# Mutating a nanobody against TusB

The target was the protein TusB from Gammaproteobacteria, and the binder was a 112-residue nanobody.

Target sequence: MTLHLVTASPFSSPALEQCLAQLGDKDGILLLEDGVYALNAPSWQRRLNALNQPVYVLQSDCLARGMGESPALFHSVDMASVVELTLEYNNSLTWT

Starting nanobody: EVQLVESGGGLVQAGGSLRLSCVASGILDPNGLTAWYRQPPGNERDWVATILLSRLYYADSVKGRFTVSRDNAKNTLYLQMNSLEPEDTATYYCWDAGNRIWGQGTLVTVSS

Predicted complex (target, then binder):
Amino acid sequence: MTLHLVTASPFSSPALEQCLAQLGDKDGILLLEDGVYALNAPSWQRRLNALNQPVYVLQSDCLARGMGESPALFHSVDMASVVELTLEYNNSLTWT
Amino acid sequence: EVQLVESGGGLVQAGGSLRLSCVASGILDPNGLTAWYRQPPGNERDWVATILLSRLYYADSVKGRFTVSRDNAKNTLYLQMNSLEPEDTATYYCWDAGNRIWGQGTLVTVSS
């Protein structure tokens, strides 16, 4: 069980594509930093929503970028919840 | 095997300051998440602060009073605690998500 921290925008980096290529069945994805920009693309929203794995979004990074609250289809989390997620998963990987 | 060792705790009067240190025995992922937690006596642990990709995040209860930082040359994380209040009394722990390790904790007691 790996928590994948995707910190780079899919508009400028292959980080999210690379993460999806190595995504295990019991893994989770956390979008944070510029990674939250994936939510600005309907095609990325559809791909992420089609996953069986949970997709989390750090709400403060959305707000800092002028984005509203994340869509209800994704788990909006604060940083306290992010740290709890890192405790619940067996390891974490950061994609930049 | 990486270990984290906290130090700098102690007894301090309300309004005082302390600087906590968390020394890693090995290399931490520079892109990884590291955090400070605290556990008040008889209560559940609370998140305090996080460093991720040189970005700093704080719990509302400590924002403006606490500062987290990293010294890469010393492989050390710091928590500068100012304007301490009795409610800040707790054992403080650091957490590294990449290696999934806790420090042993350092006790901070703030007297009124």

All structures were computed, and every outcome reflects a predicted interface score rather than a measured affinity. Residues are numbered sequentially along each chain, not by an antibody scheme.

The starting design bound through its framework as well as its three CDR loops. Framework residues Y37, R45, W47 and W102 lay against the target's helical stretch from M79 to L87. CDR2 covered target L5, T7, L32, E33, L58, D61 and M79. CDR3 met target T86, L87, Y89 and N90, while CDR1 reached target V83, T94 and T96.

## 1. R100Y

In CDR3, R100 hydrogen-bonded to the backbone of target T86, L87, Y89 and N90, and rested against N90. Replacing it with tyrosine was predicted to boost binding, and this mutant became the current lead.

Y100 kept only the bond to L87 but packed against target L87, Y89 and N90. Binder A97 gained a backbone-to-backbone hydrogen bond with target S92, while binder A35 lost contact with target V83. Aromatic packing and the new backbone pairing probably outweighed the lost bonds.

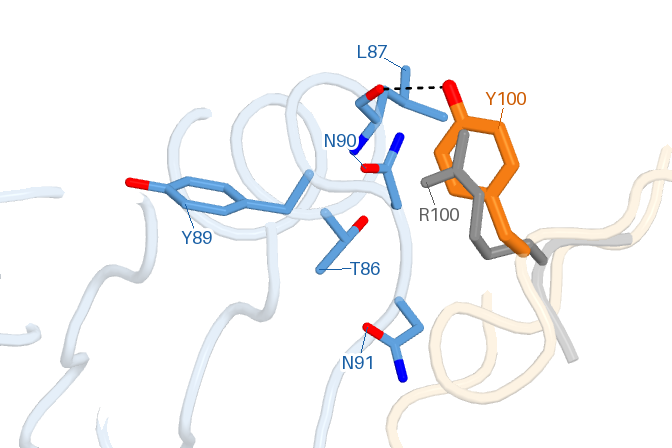
R100Y beside target T86, L87, Y89 and N90, with the old side chain gray, the new one orange and target residues blue. Only one of the repeated predictions is pictured each time, with dashes for its possible hydrogen bonds; only those that persist from model to model count as bonds in the text.

## 2. L53F

L53 in CDR2, which sat against target T7 and E33, was changed to phenylalanine. The mutant was inferior by the score and was set aside.

F53 touched the same two residues, and binder N31 lost its backbone hydrogen bond to target T94. The larger ring found no new partner and may have nudged the neighbouring loop.

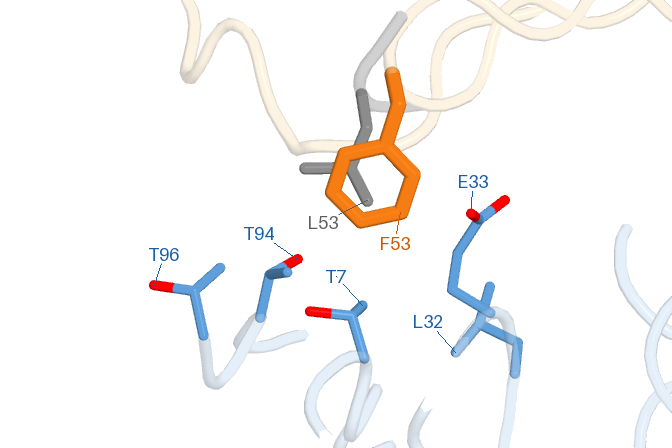
L53F with target T7, L32, E33, T94 and T96.

## 3. L52I and G98T

This mutant combined L52I in CDR2, where leucine packed against target L32, with G98T in CDR3, where glycine grazed target N91 and S92. The pair was superior by the score, and both mutations were carried forward.

Each new residue kept its predecessor's contacts. Elsewhere, binder L33 reached target L5, binder Y57 gained hydrogen bonding to target E33 and D61, and binder N31 lost contact with target T94. The benefit may have come from a small resettling of the loops, which could not be assigned to either mutation.

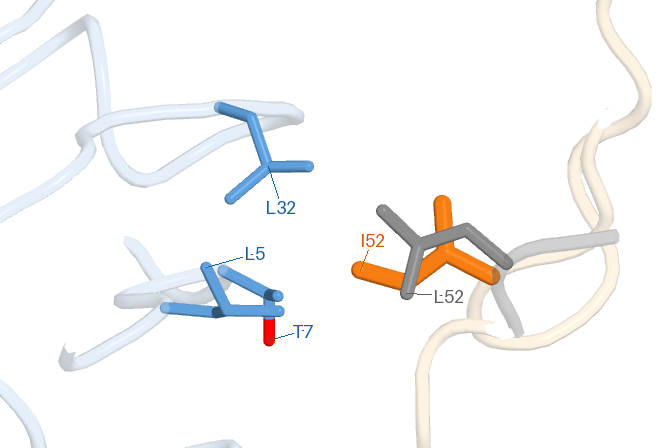
L52I with target L5, T7 and L32.

## 4. I52K and L53I

Two CDR2 neighbours changed together: I52, in contact with target L32, became lysine, and L53, against target T7 and E33, became isoleucine. This was predicted to diminish binding greatly, so the current lead stood.

The complex could not be modelled reliably, leaving no contacts to interpret. A charge facing hydrophobic target L32 was a plausible cause, although L53I could also have contributed.

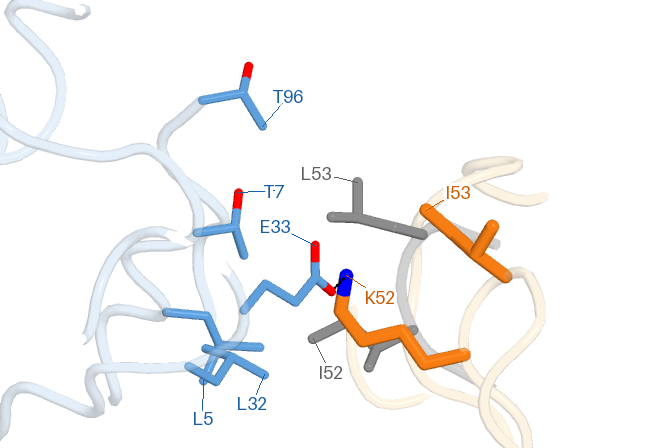
I52K and L53I with target L5, T7, L32 and E33.

## 5. T50D and W95Y

T50 in CDR2 lay against target M79 and was changed to aspartate. W95 in CDR3, which hydrogen-bonded to target T86 and packed against T86 and L87, became tyrosine. By the score, the mutant was far inferior to the current lead.

No dependable binding arrangement emerged. Either a carboxylate beside methionine or a smaller ring against the helix could have been responsible.

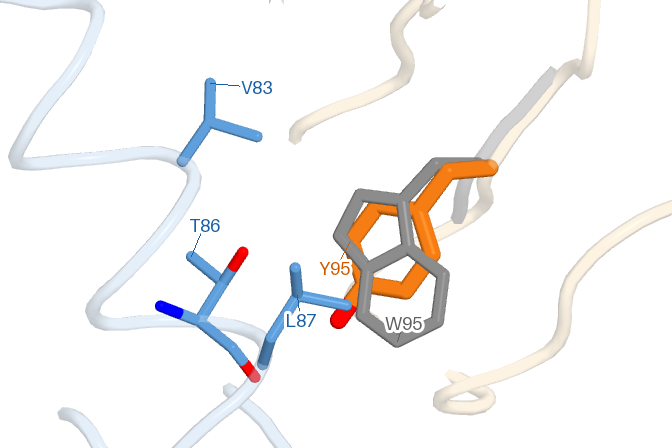
W95Y laid onto the earlier design's pose, with target V83, T86 and L87.

## 6. Y57V

Y57 in CDR2 hydrogen-bonded to target E33 and D61 while packing against L58 and M79. Valine in its place was predicted to diminish binding, and tyrosine stayed.

V57 retained only the M79 contact. Other contacts shifted, including a new hydrogen bond from binder R55 to target S60, but apparently did not compensate. Tyrosine probably suited this site because its ring covered hydrophobic residues while its hydroxyl reached the acidic ones.

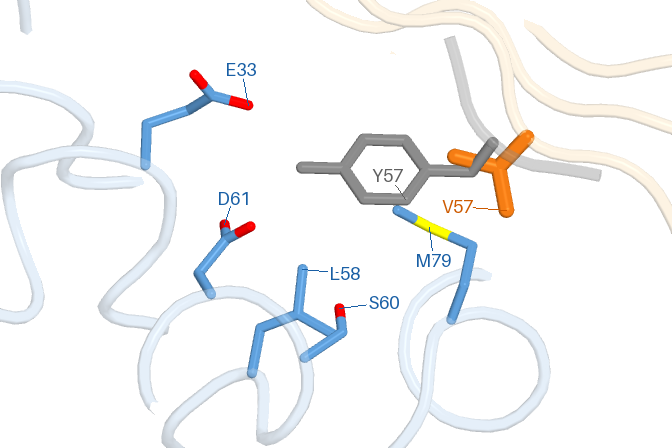
Y57V with target E33, L58, S60, D61 and M79.

## 7. G32A

G32 in CDR1, which only brushed target T94, was changed to alanine. Predicted binding was essentially unchanged, and the current lead kept glycine.

A32 made the same marginal contact. Binder N31 traded target T96 for packing and a backbone hydrogen bond with T94, and binder T98 bonded to the backbone of target S92. There seemed to be room for a methyl group, but no net reward.

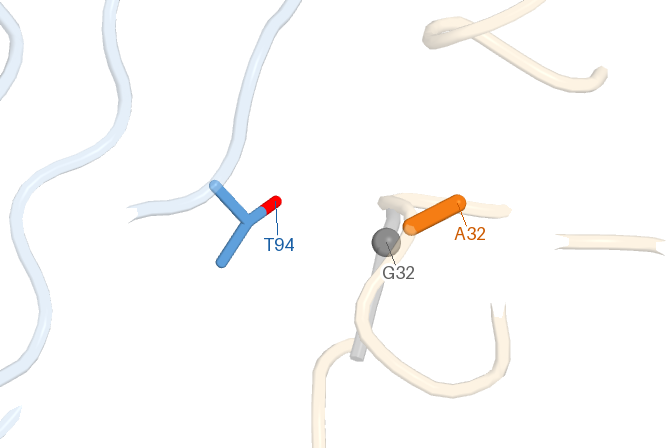
G32A beside target T94.

## 8. L53G and Y100R

L53G removed the binder side chain touching target T7 and E33. Y100R restored arginine where tyrosine had bonded to the backbone of target L87 and packed against L87, Y89 and N90. Together they were predicted to diminish binding sharply, and neither was kept.

G53 had no stable contact, while R100 recovered its original backbone bonds. Binder I52 lost target L32, binder W95 lost its packing against target T86, and binder A97 lost its bond to target S92. The interface appeared to loosen at both loops, with each mutation's share unresolved.

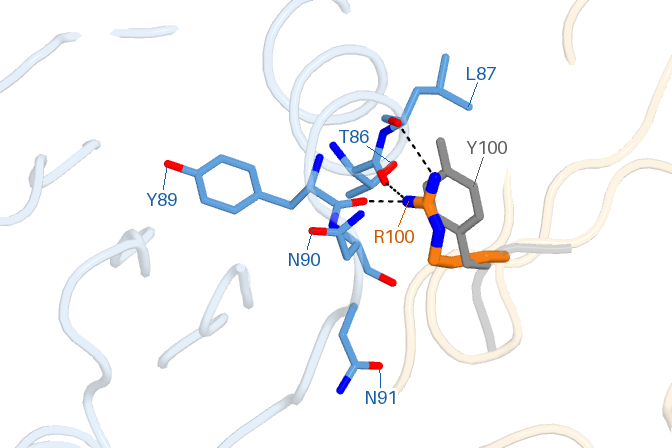
Y100R with target T86, L87, Y89 and N90.

## 9. N31K and W95L

N31 in CDR1, resting against target T96, became lysine. Binder W95, with its hydrogen bond to target T86 and packing against T86 and L87, became leucine. The result was far inferior by the score and was discarded.

K31 contacted target T94, including through a backbone hydrogen bond. L95 touched only target L87, and binder Y57 lost a bond to target E33. Losing tryptophan's broad ring and hydrogen-bond donor was a likely cost, though the lysine's effect could not be separated from it.

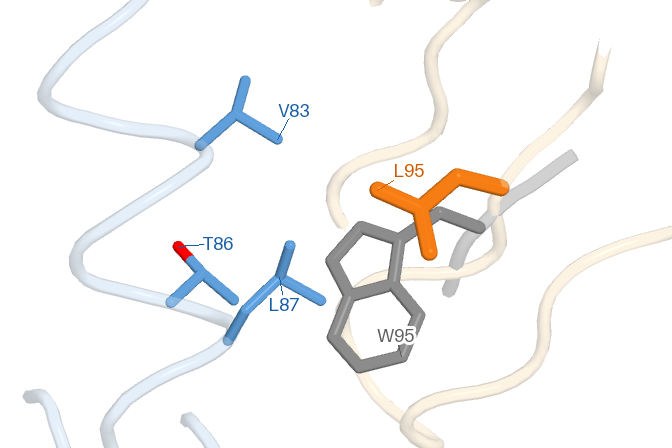
W95L with target V83, T86 and L87.

## 10. T50D

Binder T50, packed against target M79, was now changed to aspartate alone. This was predicted to diminish binding greatly, and the current lead was retained.

The nanobody again had no reliable placement. T50D was therefore enough to account for a loss like that of mutant 5, leaving the effect of W95Y unknown. The likely penalty was stripping water from a charged group beside the hydrophobic face of the target helix.

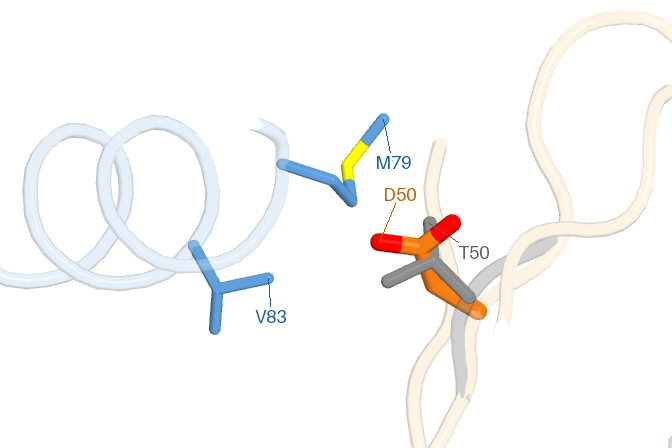
T50D laid onto the earlier design's pose, with target M79 and V83.

## 11. I52R

Arginine replaced binder I52, which had packed against target L32. The score placed this mutant far below the current lead.

No trustworthy complex was obtained. Together with the lysine in mutant 4, this single mutation suggested that the patch around target L5 and L32 accommodated a long, positively charged side chain poorly.

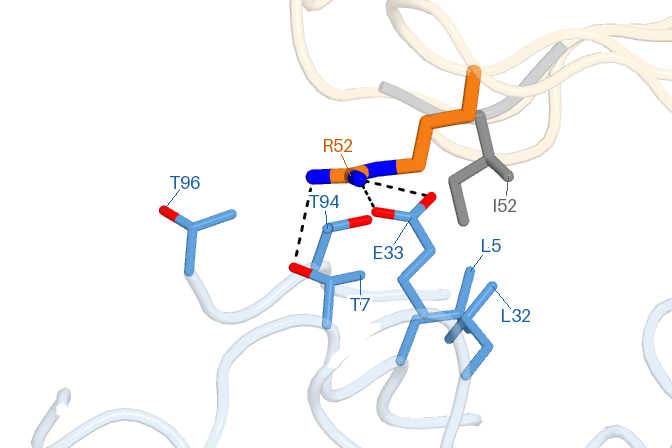
I52R with target L5, T7, L32, E33, T94 and T96.

## 12. Y100R

Binder Y100, which bonded to the backbone of target L87 and lay against L87, Y89 and N90, was reverted to arginine on its own. The reversion was inferior by the score, so tyrosine remained.

R100 bonded to the backbone of target L87, Y89 and N90 but packed only against N90. The bond from binder A97 to target S92 disappeared, mirroring mutant 1, as did the packing of binder W95 against target T86. Tyrosine thus seemed to help seat CDR3. The larger loss in mutant 8 implied that L53G had carried its own cost.

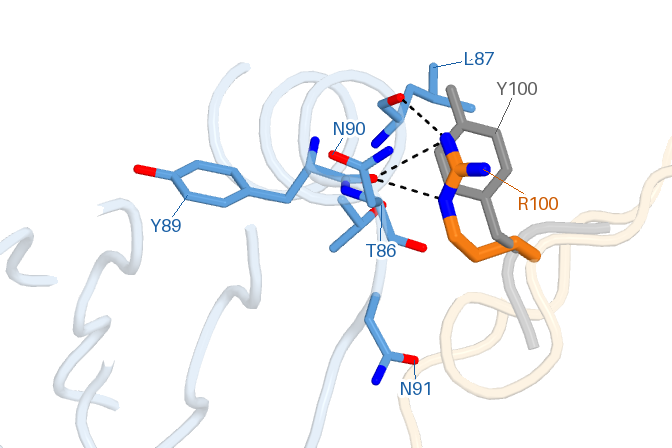
Y100R beside target T86, L87, Y89, N90 and N91.

## 13. D29Q and G32I

In CDR1, D29 became glutamine and G32 became isoleucine; both original residues had only skimmed target T94. The pair was predicted to diminish binding substantially and was dropped.

Q29 made no lasting contact, whereas I32 packed against target T94. CDR3 gained contacts with target N91 and S92, but binder N31 lost target T96, binder L33 lost target L5, and binder Y57 lost a bond to target E33. Since alanine had been tolerated, isoleucine's greater bulk may have displaced the loop, although D29Q could not be excluded.

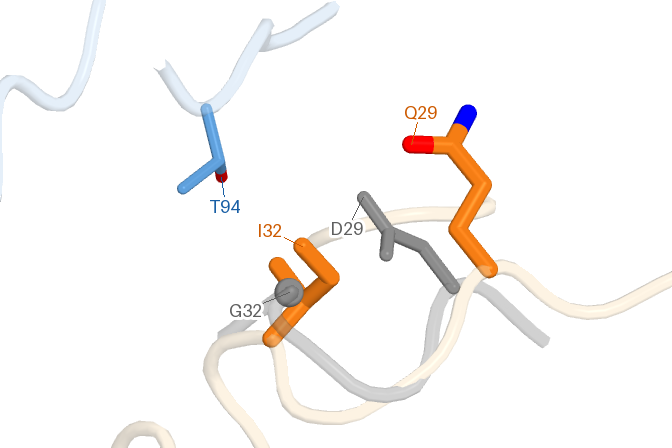
G32I and D29Q beside target T94.

## 14. A97G and T98L

In CDR3, A97 packed against target T86 and paired with the backbone of S92, while T98 lightly touched target N91 and S92. They became glycine and leucine, respectively. The mutant proved far inferior by the score, leaving the current lead in place.

G97 kept the backbone pairing but lost the packing, and L98 remained peripheral. Among other shifts, binder W95 lost its bond to target T86, and the bond from binder Y100 moved from target L87 to T86. Glycine may have loosened the loop, but neither mutation was tested alone.

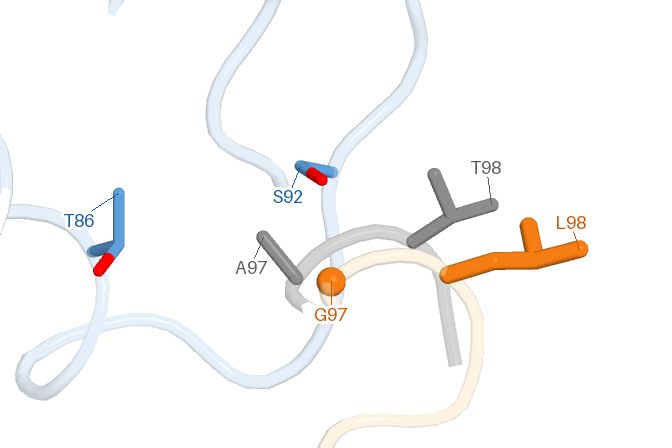
A97G and T98L with target T86 and S92.

## 15. T34M and L53V

T34 in CDR1, which had no consistent target contact, became methionine. Binder L53, against target T7 and E33, became valine. The combination was predicted to boost binding and became the current lead.

M34 also made no consistent contact, and V53 kept only target T7. The contacts did not explain the gain, and neither mutation could be credited separately.

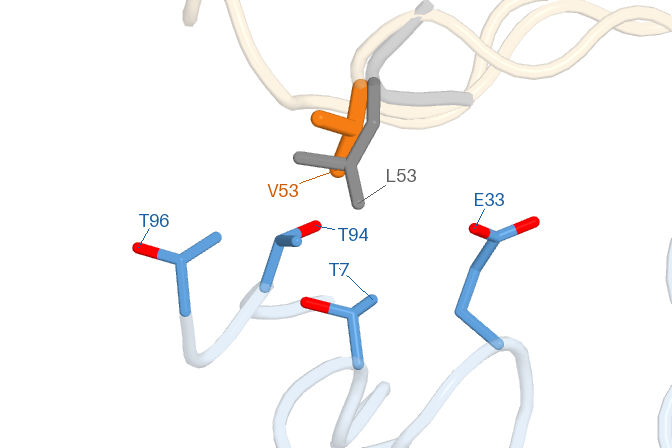
L53V with target T7, E33, T94 and T96.

## 16. R55A

R55 in CDR2 packed against target E33 and formed a salt bridge with it. The alanine mutant was superior by the score and was adopted.

A55 still touched target E33, without the salt bridge. In the starting design, R55 had been close to the like-charged target R65, so removing it may have eased repulsion. Alanine may also have avoided the cost of ordering a long, flexible side chain.

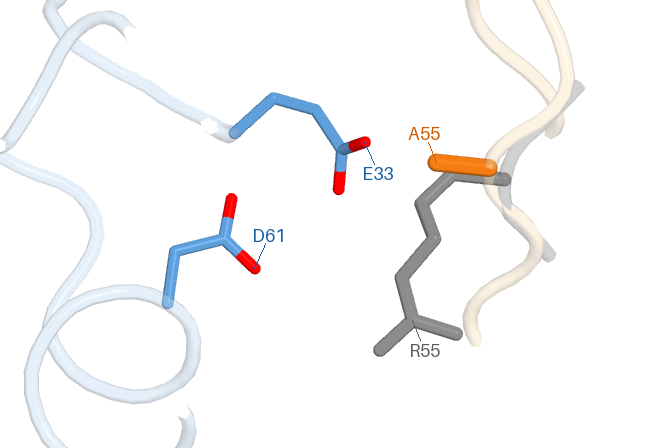
R55A with target E33 and D61.

## The final design and what the predictions favor

The best design was mutant 16, carrying T34M, L52I, L53V, R55A, G98T and R100Y. It was far superior to the start by the score, and its interface was predicted with confidence.

Final nanobody: EVQLVESGGGLVQAGGSLRLSCVASGILDPNGLMAWYRQPPGNERDWVATIIVSALYYADSVKGRFTVSRDNAKNTLYLQMNSLEPEDTATYYCWDATNYIWGQGTLVTVSS

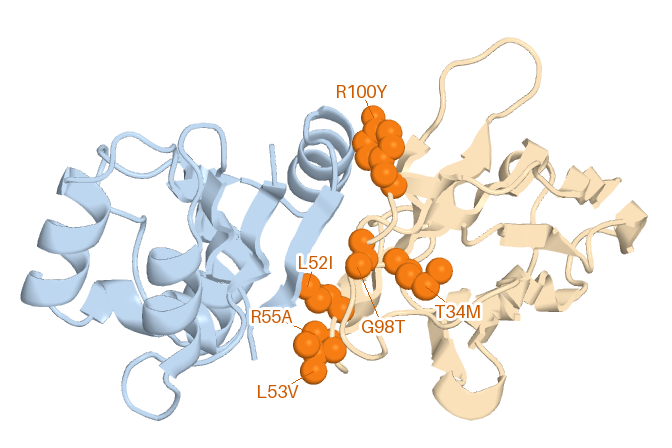
The final complex, with the target pale blue, the binder pale orange and side chains that differ from the start as orange spheres.

Along the target's M79 to L87 stretch, the predictions favored aromatic and uncharged binder residues: Y37, W47, T50, W95, A97 and W102. The framework aromatics were never varied, and W95 and A97 changed only in double mutants. Single mutations supported tyrosine at binder position 100, packing at the end of the helix, and at position 57, spanning hydrophobic target residues and the acidic E33 and D61.

Near target L5, T7, L32 and E33, the favored CDR2 had branched aliphatic residues at 52 and 53 and alanine at 55. The predictions argued against aspartate at binder position 50, positive charge at 52, and phenylalanine or probably glycine at 53. Less certainly, they disfavored bulk at binder position 32 and smaller residues at 95 and 97. Extra polar contacts were no guarantee of improvement, since replacing the arginines at 55 and 100 gave up such contacts and still boosted predicted binding.